# An antibody Fv at the surface of a RelE/ParE family toxin

The starting design is an antibody Fv modelled against a type II toxin-antitoxin system RelE/ParE family toxin from Bacillota. All structures and binding outcomes described here are computed, not measured.

Target: MNNSYNISLTKKAEKFIKKQNRDTQKRIIKAIIELPEGDVKKLKGMDEIYRLRVGDFRVLFEKNDKELMIIIVEIGNRGQIYK

Starting design: VH: EVKLEESGGGLVQPGGSMKLSCAASGFNFIKLFDDWVRQSPEKGLEWVAEIWPGFLGYATNYAESVKGRFTISRDDSRSVVYLQMNNLKPEDTGIYYCTGPVLDYWGQGTTLTVSS VL: DIVLTQSPASLAVSLGQRATISCRASESLTYQGNKDMNWFQQKAGQPPKFLIYAASKSGSGVPARFSGSGSGTDFSLIIHPVEEDDTAVYFCQQHSDVPSTFGGGTKLEIK

Here is the predicted structure of the unmutated complex.
């Protein structure tokens, strides 16, 4: 059974990825394409905002189940992203 | 579980063409993200090409030795990645594997022999 | 291109002992604390199998007897204790830059 969420990235998220080494870029993107699977938690106090953990990185994303959309809002290191 | 299966290899004369296929199953096929790696006794393991997901513009990169001759492409509706190989040379002989983006999954390989 | 030089080309190790395989890169593979060195095992007639990523992190299902270390340009794969099933060729690989490159391989035989 295929999970068909469409994925888009904000400019901020895209810029963060492009600053990483290629191996890191691929590992972050691999985890993103597997969404909504993975080490995911819903963030309290923020409507429809989730955090995906990828090693020392945190990926903030919105998920809209009605429209089957995931928007990658921001990516950062563990200490640089809201917890 | 991701599973990858290559096909399309065979015997071809120098200057000829061949198209390899990599069929994927086991997760969201629309977002395939694959590399091609080849192996020969003379050159060992050689990375050949990569293709990025559609939401990243299907960006591609190639090893210098195959630029202009090989084209990686994908059909998301069929969950297949292709490697079109033109103007084949004897040094292109080897086993061709499709792999996951960090070489975490490998197919069984398909053999290409370029010989007169 | 980043050249990876493995040593030794082959080694024979007694069952239960330690095997150490070295890989040296022509450029540093450490970037912002990330170590872009990976290791693979290939048994005769099979595709390569993923073992170690980020120099020292184990792949899924990889036995604890496989470990990796190193930084900068010098990296090692350590197999301890060596078991019969470990007869294979081992490759280092970098994915830091285009093109990805591999070492020449190290053949491990069990005495």
């Amino acid at each position: 059974m295929n999970n068909s969420y469409n994925i888009s990235l904000t400019k901020k998220a895209e810029k963060f990825i492009k600053k990483q080494n290629r191996d890191t870029q691929k590992r972050i993107i691999k985890a993103i394409i597997e969404l909504p699977e993975g080490d995911v938690k819903k963030l309290k106090g923020m409507d429809e905002i989730y955090r995906l953990r990828v090693g020392d990185f945190r990926v903030l994303f919105e998920k809209n189940d009605k429209e089957l959309m995931i928007i990658i809002v921001e990516i950062g290191n563990r200490g640089q992203i809201y917890k | 579980e991701v599973k990858l299966e290559e096909s399309g290899g065979g015997l071809v004369q120098p200057g000829g063409s061949m198209k390899l296929s990599c069929a994927a199953s086991g997760f969201n096929f629309i977002k395939l993200f694959d590399d091609w790696v080849r192996q020969s006794p003379e050159k060992g393991l050689e990375w050949v090409a990569e293709i990025w997901p559609g939401f990243l513009g299907y960006a591609t990169n190639y090893a210098e030795s195959v630029k202009g001759r090989f084209t990686i492409s994908r059909d998301d509706s069929r969950s297949v990645v292709y490697l079109q190989m033109n103007n084949l040379k004897p040094e292109d002989t080897g086993i061709y594997y499709c792999t996951g983006p960090v070489l975490d999954y490998w197919g069984q390989g398909t053999t290409l022999t370029v010989s007169s | 291109d980043i050249v990876l030089t493995q040593s030794p080309a082959s080694l024979a190790v007694s069952l239960g002992q330690r095997a150490t395989i070295s890989c040296r890169a022509s450029e540093s593979l450490t970037y912002q604390g990330n170590k872009d060195m990976n290791w693979f095992q290939q048994k005769a007639g099979q595709p390569p199998k993923f073992l170690i990523y980020a120099a020292s992190k184990s792949g899924s299902g990889v036995p604890a007897r496989f470990s990796g270390s190193g930084s900068g340009t010098d990296f090692s794969l350590i197999i301890h204790p060596v078991e019969e099933d470990d007869t294979a060729v081992y490759f280092c690989q970098q994915h830091s830059d285009v093109p990805s490159t591999f070492g020449g391989g190290t053949k491990l035989e069990i005495k």

Numbering is sequential along each chain; binder residues are labelled heavy or light, and unlabelled residues belong to the target. The Fv straddles the helix running from R22 to E34. Heavy F55 lies against I7, L9, I29 and I33, while acidic heavy residues pair with R22, K26 and K30. The light chain gathers around N21, R22 and D23.

## The start of the helix and its flanks

The first variant combines heavy P101D, light N34R and light D97K. Heavy P101 rests on K30 and hydrogen-bonds through its backbone to K26, light N34 grazes T24 and F57, and the light D97 backbone bonds to R22. The substitutions greatly reduce predicted affinity. No reliable pose emerges, so contacts cannot explain the loss.

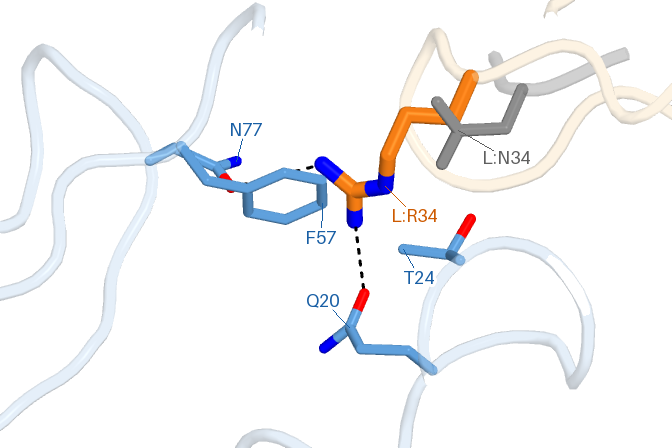
Light N34R with Q20, T24, F57 and N77, showing the old side chain in gray, the new in orange and target residues in blue. Only one of the repeated predictions is pictured each time, with dashes for its possible hydrogen bonds; the description keeps to bonds found in a majority of the models.

Heavy L56Y, light S96G and light S100G replace a leucine touching I29 and serines whose side chains hydrogen-bond to N21 and R22, respectively. What these swaps do to modelled binding is weaken it. The tyrosine still meets I29, but the glycines lose the hydroxyl bonds, a plausible source of the cost.

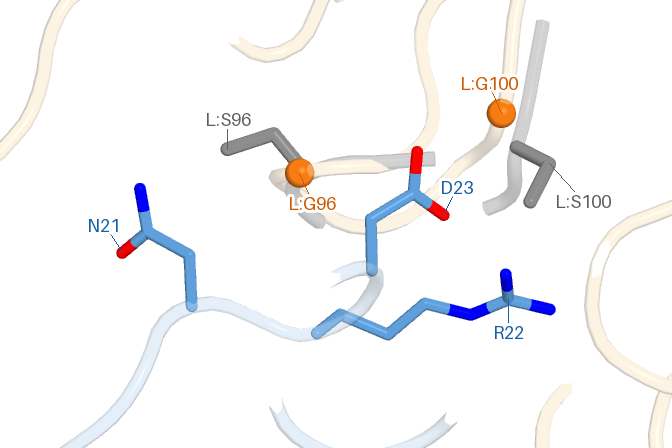
Light S96G and S100G with N21, R22 and D23.

Heavy F27Y, light Y31R and light D97N come next. Heavy F27 skims N2 and I33, light Y31 lies on Q20 and N21 and bonds to the K19 backbone, and light D97 meets R22. Engineered into the starting design, the mutations sharply loosen predicted binding. Heavy Y27 only grazes E34 and light N97 leaves R22. Light R31 scarcely reaches K19 and N21, suggesting that a ring suits this loop better than a positive charge.

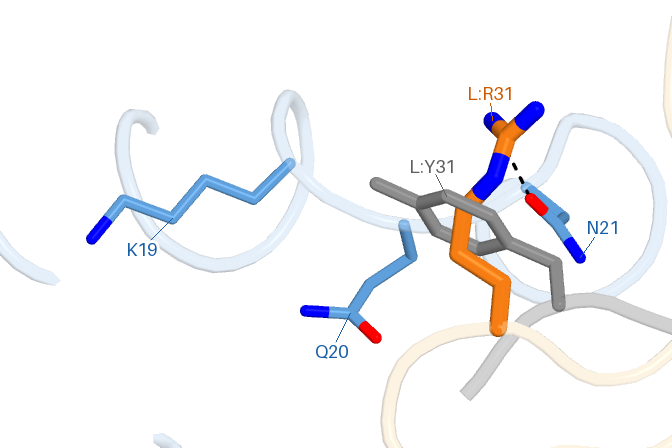
Light Y31R with K19, Q20 and N21.

## Along the helix

Four heavy swaps, F29E, K31V, F33D and P53L, are made together. Heavy F29 touches N2; heavy K31 meets the Y5 backbone, I7 and I33; heavy F33 covers K26, I29 and I33; and heavy P53 brushes I29 and I33. In summary, the prediction is a large setback. Heavy V31 keeps I33 and heavy L53 meets I29, but the new acids find little to hold. The pose shifts, drawing heavy F55 from I7 and I33 toward E14 and I17, so disturbed hydrophobic packing is a likely cause.

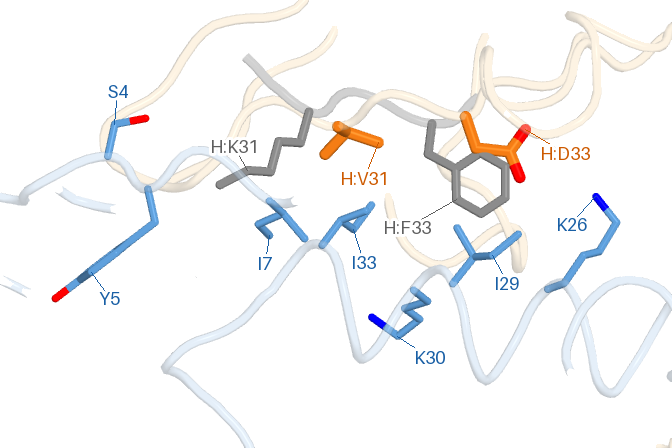
Heavy K31V and F33D with Y5, I7, K26, I29 and I33.

Heavy L56M, light N34Y and light H95M alter the leucine on I29, the asparagine near T24 and F57, and a histidine lying against D23 and K26. Set against the starting design, this variant's predicted binding is superior, and it becomes the best design so far. Heavy M56 retains I29, while light Y34 reaches F57 and bonds to the D56 backbone. Light M95 keeps the histidine's contacts and adds a backbone hydrogen bond to R22. The tyrosine's reach and the methionines' flexibility may improve the fit, although their contributions cannot be separated.

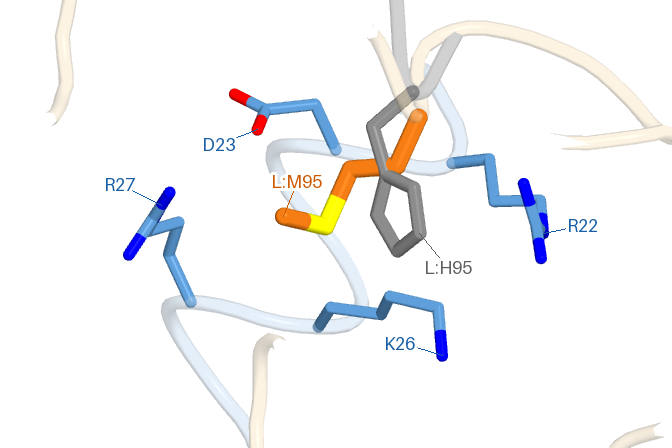
Light H95M with R22, D23, K26 and R27.

To that design are added heavy G57N, heavy P101H, light D36S and light S100D. Heavy G57 has no lasting contact, heavy P101 touches K30 and I33, light D36 sits against the like-charged D23, and light S100 bonds to R22. The substitutions enhance predicted affinity, and all four join the best design so far.

Heavy N57 now hydrogen-bonds to E14, and heavy H101 bonds to E34 while resting on M1, K30 and I33. Light S36 bonds to D23, and light D100 forms salt bridges with R22 and K26. Better charge matching probably contributes, since an acid is withdrawn from an acidic neighbour and another is placed among basic ones.

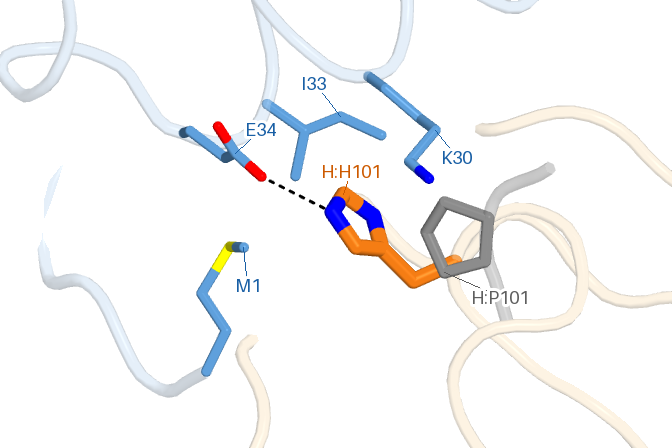
Heavy P101H with M1, K30, I33 and E34.

## The hydrophobic patch and its charged border

Heavy F27I, I30L, F55Y and H101Y follow. Heavy F27 touches M1 and I33, heavy I30 grazes N6, heavy F55 covers the patch of I7, L9, I29, I32 and I33, and heavy H101 holds M1 and the helix end. What the swaps do to predicted binding is weaken it severely. The model offers no dependable pose; one possibility is that the hydroxyl of heavy Y55 is costly to bury among aliphatic side chains.

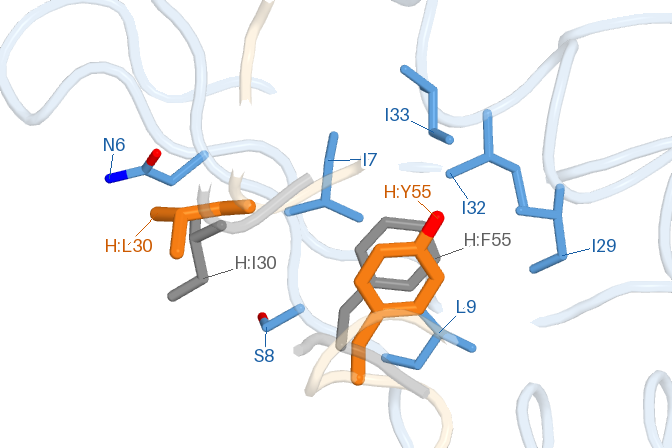
Heavy F55Y and I30L, laid onto the earlier design's pose, with N6, I7, L9, I29, I32 and I33.

Heavy D104V accompanies light Y31R, S96D and V98E. Heavy D104 pairs with K30, light Y31 touches N21, light S96 skims N21 through D23, and light V98 rests on R22. Introduced into the best design so far, these mutations greatly loosen modelled binding. Light R31 still touches N21, light D96 bonds to it, and light E98 pairs with R22, but heavy V104 loses K30. That lost salt bridge, or the missing tyrosine ring, may outweigh the new polar contacts.

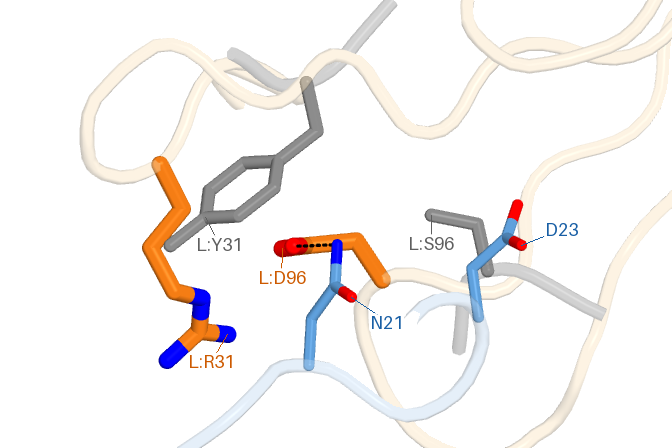
Light S96D and Y31R with N21 and D23.

Heavy F55M, heavy Y105F and light Y34W change the ring on the hydrophobic patch, a tyrosine grazing M1, and a tyrosine contacting D23 and R27. Compared with the best design so far, the variant's computed binding is inferior. Heavy M55 reaches the same residues, light W34 still bonds to D23 and touches R27, and heavy F105 makes no stable contact. The contacts explain little, though methionine may fill the patch less snugly than a ring.

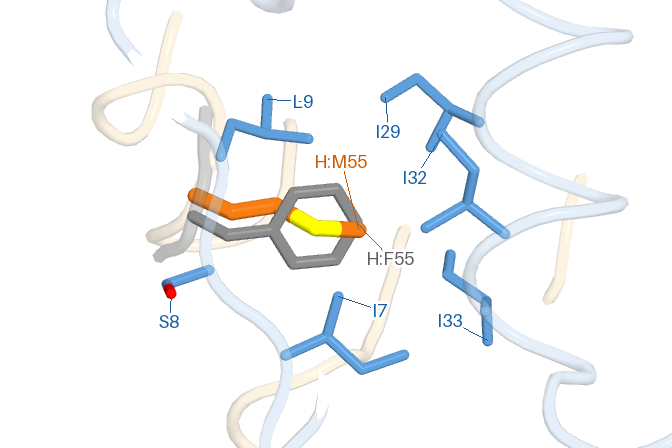
Heavy F55M with I7, L9, I29, I32 and I33.

Heavy F33G, heavy E50Q and light D97S replace a ring on K26 and I29, an acid paired with R22 and K26, and an acid now only brushing R22. The predicted summary is a roughly neutral change, and the swaps are not kept. Heavy G33 loses contact, heavy Q50 hydrogen-bonds to R22, and light S97 stays marginal. Heavy D35 takes up salt bridges with R22 and K26, which may compensate.

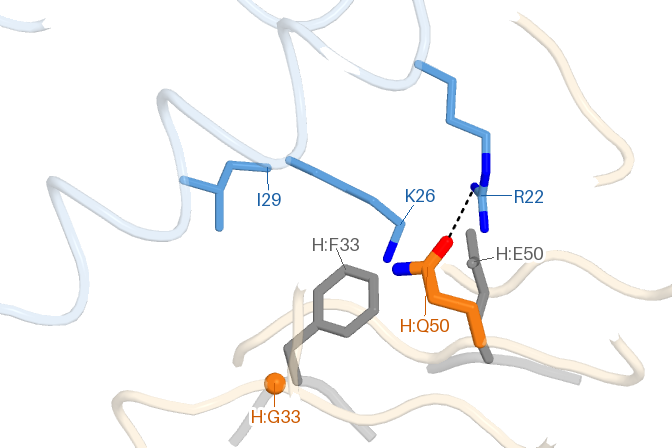
Heavy E50Q and F33G with R22, K26 and I29.

Heavy G26E, F55L and Y105F are combined with light D97L. Heavy F55 occupies the patch, whereas the other three lightly touch N2, M1 and R22, respectively. The substitutions reduce expected affinity. Heavy L55 contacts the strand at I7, S8 and L9 but loses I29, I32 and I33, and the other new residues contact little. Leucine seems too small to span strand and helix.

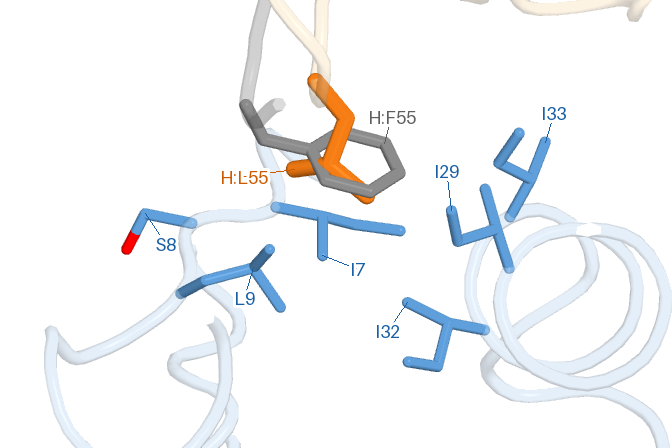
Heavy F55L with I7, S8, L9, I29, I32 and I33.

## Around R22, K26 and I29

Heavy N57Y joins light S96W, D97I and D100E. Heavy N57 bonds to E14, light S96 and D97 skim the start of the helix, and light D100 pairs with R22 and K26. Their effect on predicted binding is to weaken it. Yet heavy Y57 keeps the bond to E14, light E100 keeps the salt bridges, light W96 rests on N21, and light I97 remains peripheral. Bulkier side chains may disturb the seating, since heavy F27 and N28 lose contacts elsewhere, but the cause is unclear.

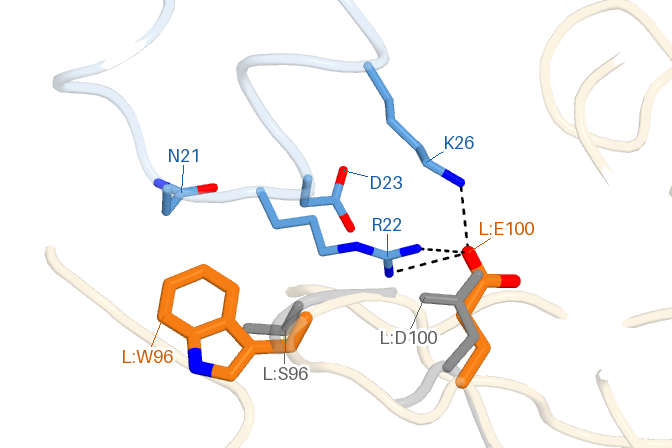
Light D100E and S96W with N21, R22, D23 and K26.

Heavy F27W, F55Y and Y105M alter the rings that sit on M1 and I33, on the patch, and near M1, respectively. Built into the best design so far, the mutations markedly loosen predicted binding. Again a design with heavy Y55 has no trustworthy pose. This fits a penalty for the hydroxyl, although heavy F27 also changes both times.

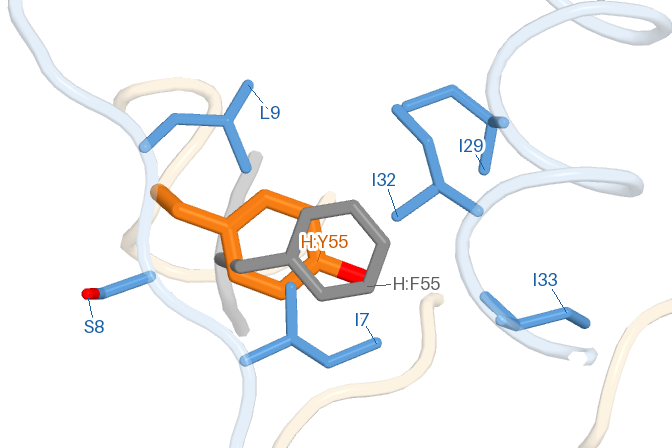
Heavy F55Y with I7, L9, I29, I32 and I33.

Heavy P53Y, light D97N and light D100N replace a proline on I29 and I33, the acid brushing R22, and the acid bridging R22 and K26. Set against the best design so far, the variant's modelled binding is far inferior. Heavy Y53 retains the isoleucines, but light N97 has no lasting contact and light N100 merely grazes R22. Lost charge pairing and the loss of proline's rigidity are both plausible causes.

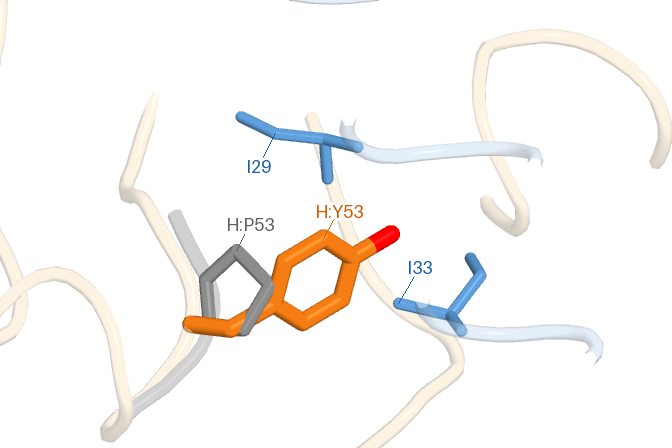
Heavy P53Y with I29 and I33.

Heavy F27L, F33E, D35G and V102I are made together. Heavy F27 touches M1 and I33, heavy F33 covers K26 and I29, heavy D35 grazes K26, and heavy V102 rests on K26 and K30. The substitutions strongly reduce predicted affinity. Heavy I102 keeps its partners, but heavy L27 moves to N2, heavy E33 only skims I33, and heavy G35 loses contact. Because glycine is tolerated at heavy 33 in another combination, an acid beside the isoleucines may matter more than the absent ring.

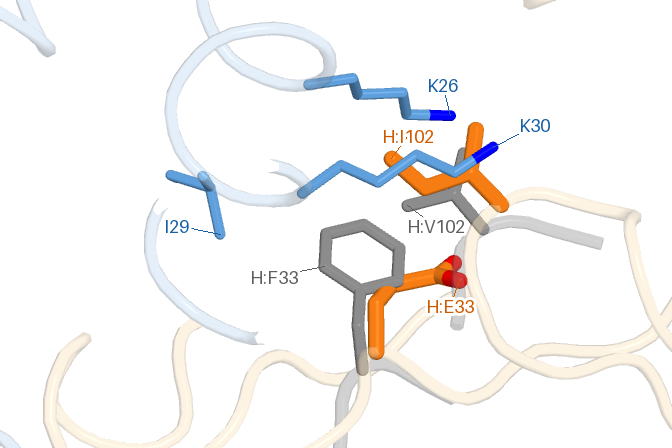
Heavy V102I and F33E with K26, I29 and K30.

## What the target wants from a binder

The best design overall carries heavy L56M, G57N and P101H with light N34Y, D36S, H95M and S100D. It is predicted to bind far better than the start, with a confidently modelled interface.

Final design: VH: EVKLEESGGGLVQPGGSMKLSCAASGFNFIKLFDDWVRQSPEKGLEWVAEIWPGFMNYATNYAESVKGRFTISRDDSRSVVYLQMNNLKPEDTGIYYCTGHVLDYWGQGTTLTVSS VL: DIVLTQSPASLAVSLGQRATISCRASESLTYQGYKSMNWFQQKAGQPPKFLIYAASKSGSGVPARFSGSGSGTDFSLIIHPVEEDDTAVYFCQQMSDVPDTFGGGTKLEIK

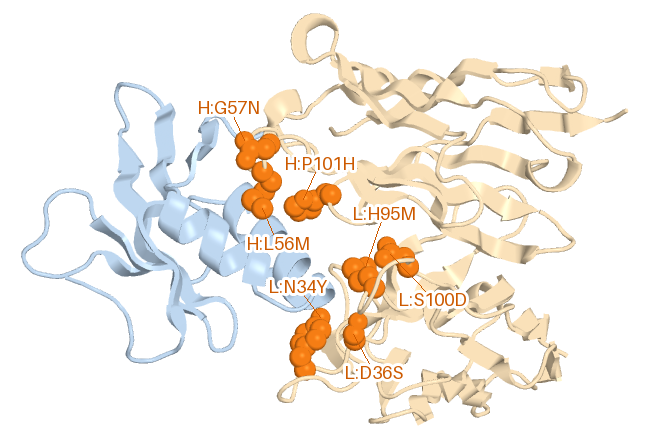
The final complex, with the target pale blue, the binder pale orange and side chains that differ from the start as orange spheres.

No swap is tested alone, so preferences at single positions are inferences. On the hydrophobic side, the predictions favor phenylalanine at heavy 55, spanning strand and helix, supported by heavy F27, P53 and M56. Around it they favor hydrogen-bonding side chains, with heavy N57 facing E14 and heavy H101 facing E34. The basic face of the helix suits acids: light D100 and heavy E50 for R22 and K26, and heavy D104 for K30. Near N21 and D23, the favored residues are uncharged: light Y31, Y34, S36 and M95.

The predictions disfavor combinations that replace heavy F55, F27 or P53, put an acid at heavy 33 or arginine at light 31, or exchange the small serine at light 96. They favor keeping the hydrophobic patch covered by a nonpolar ring while matching the charges around it.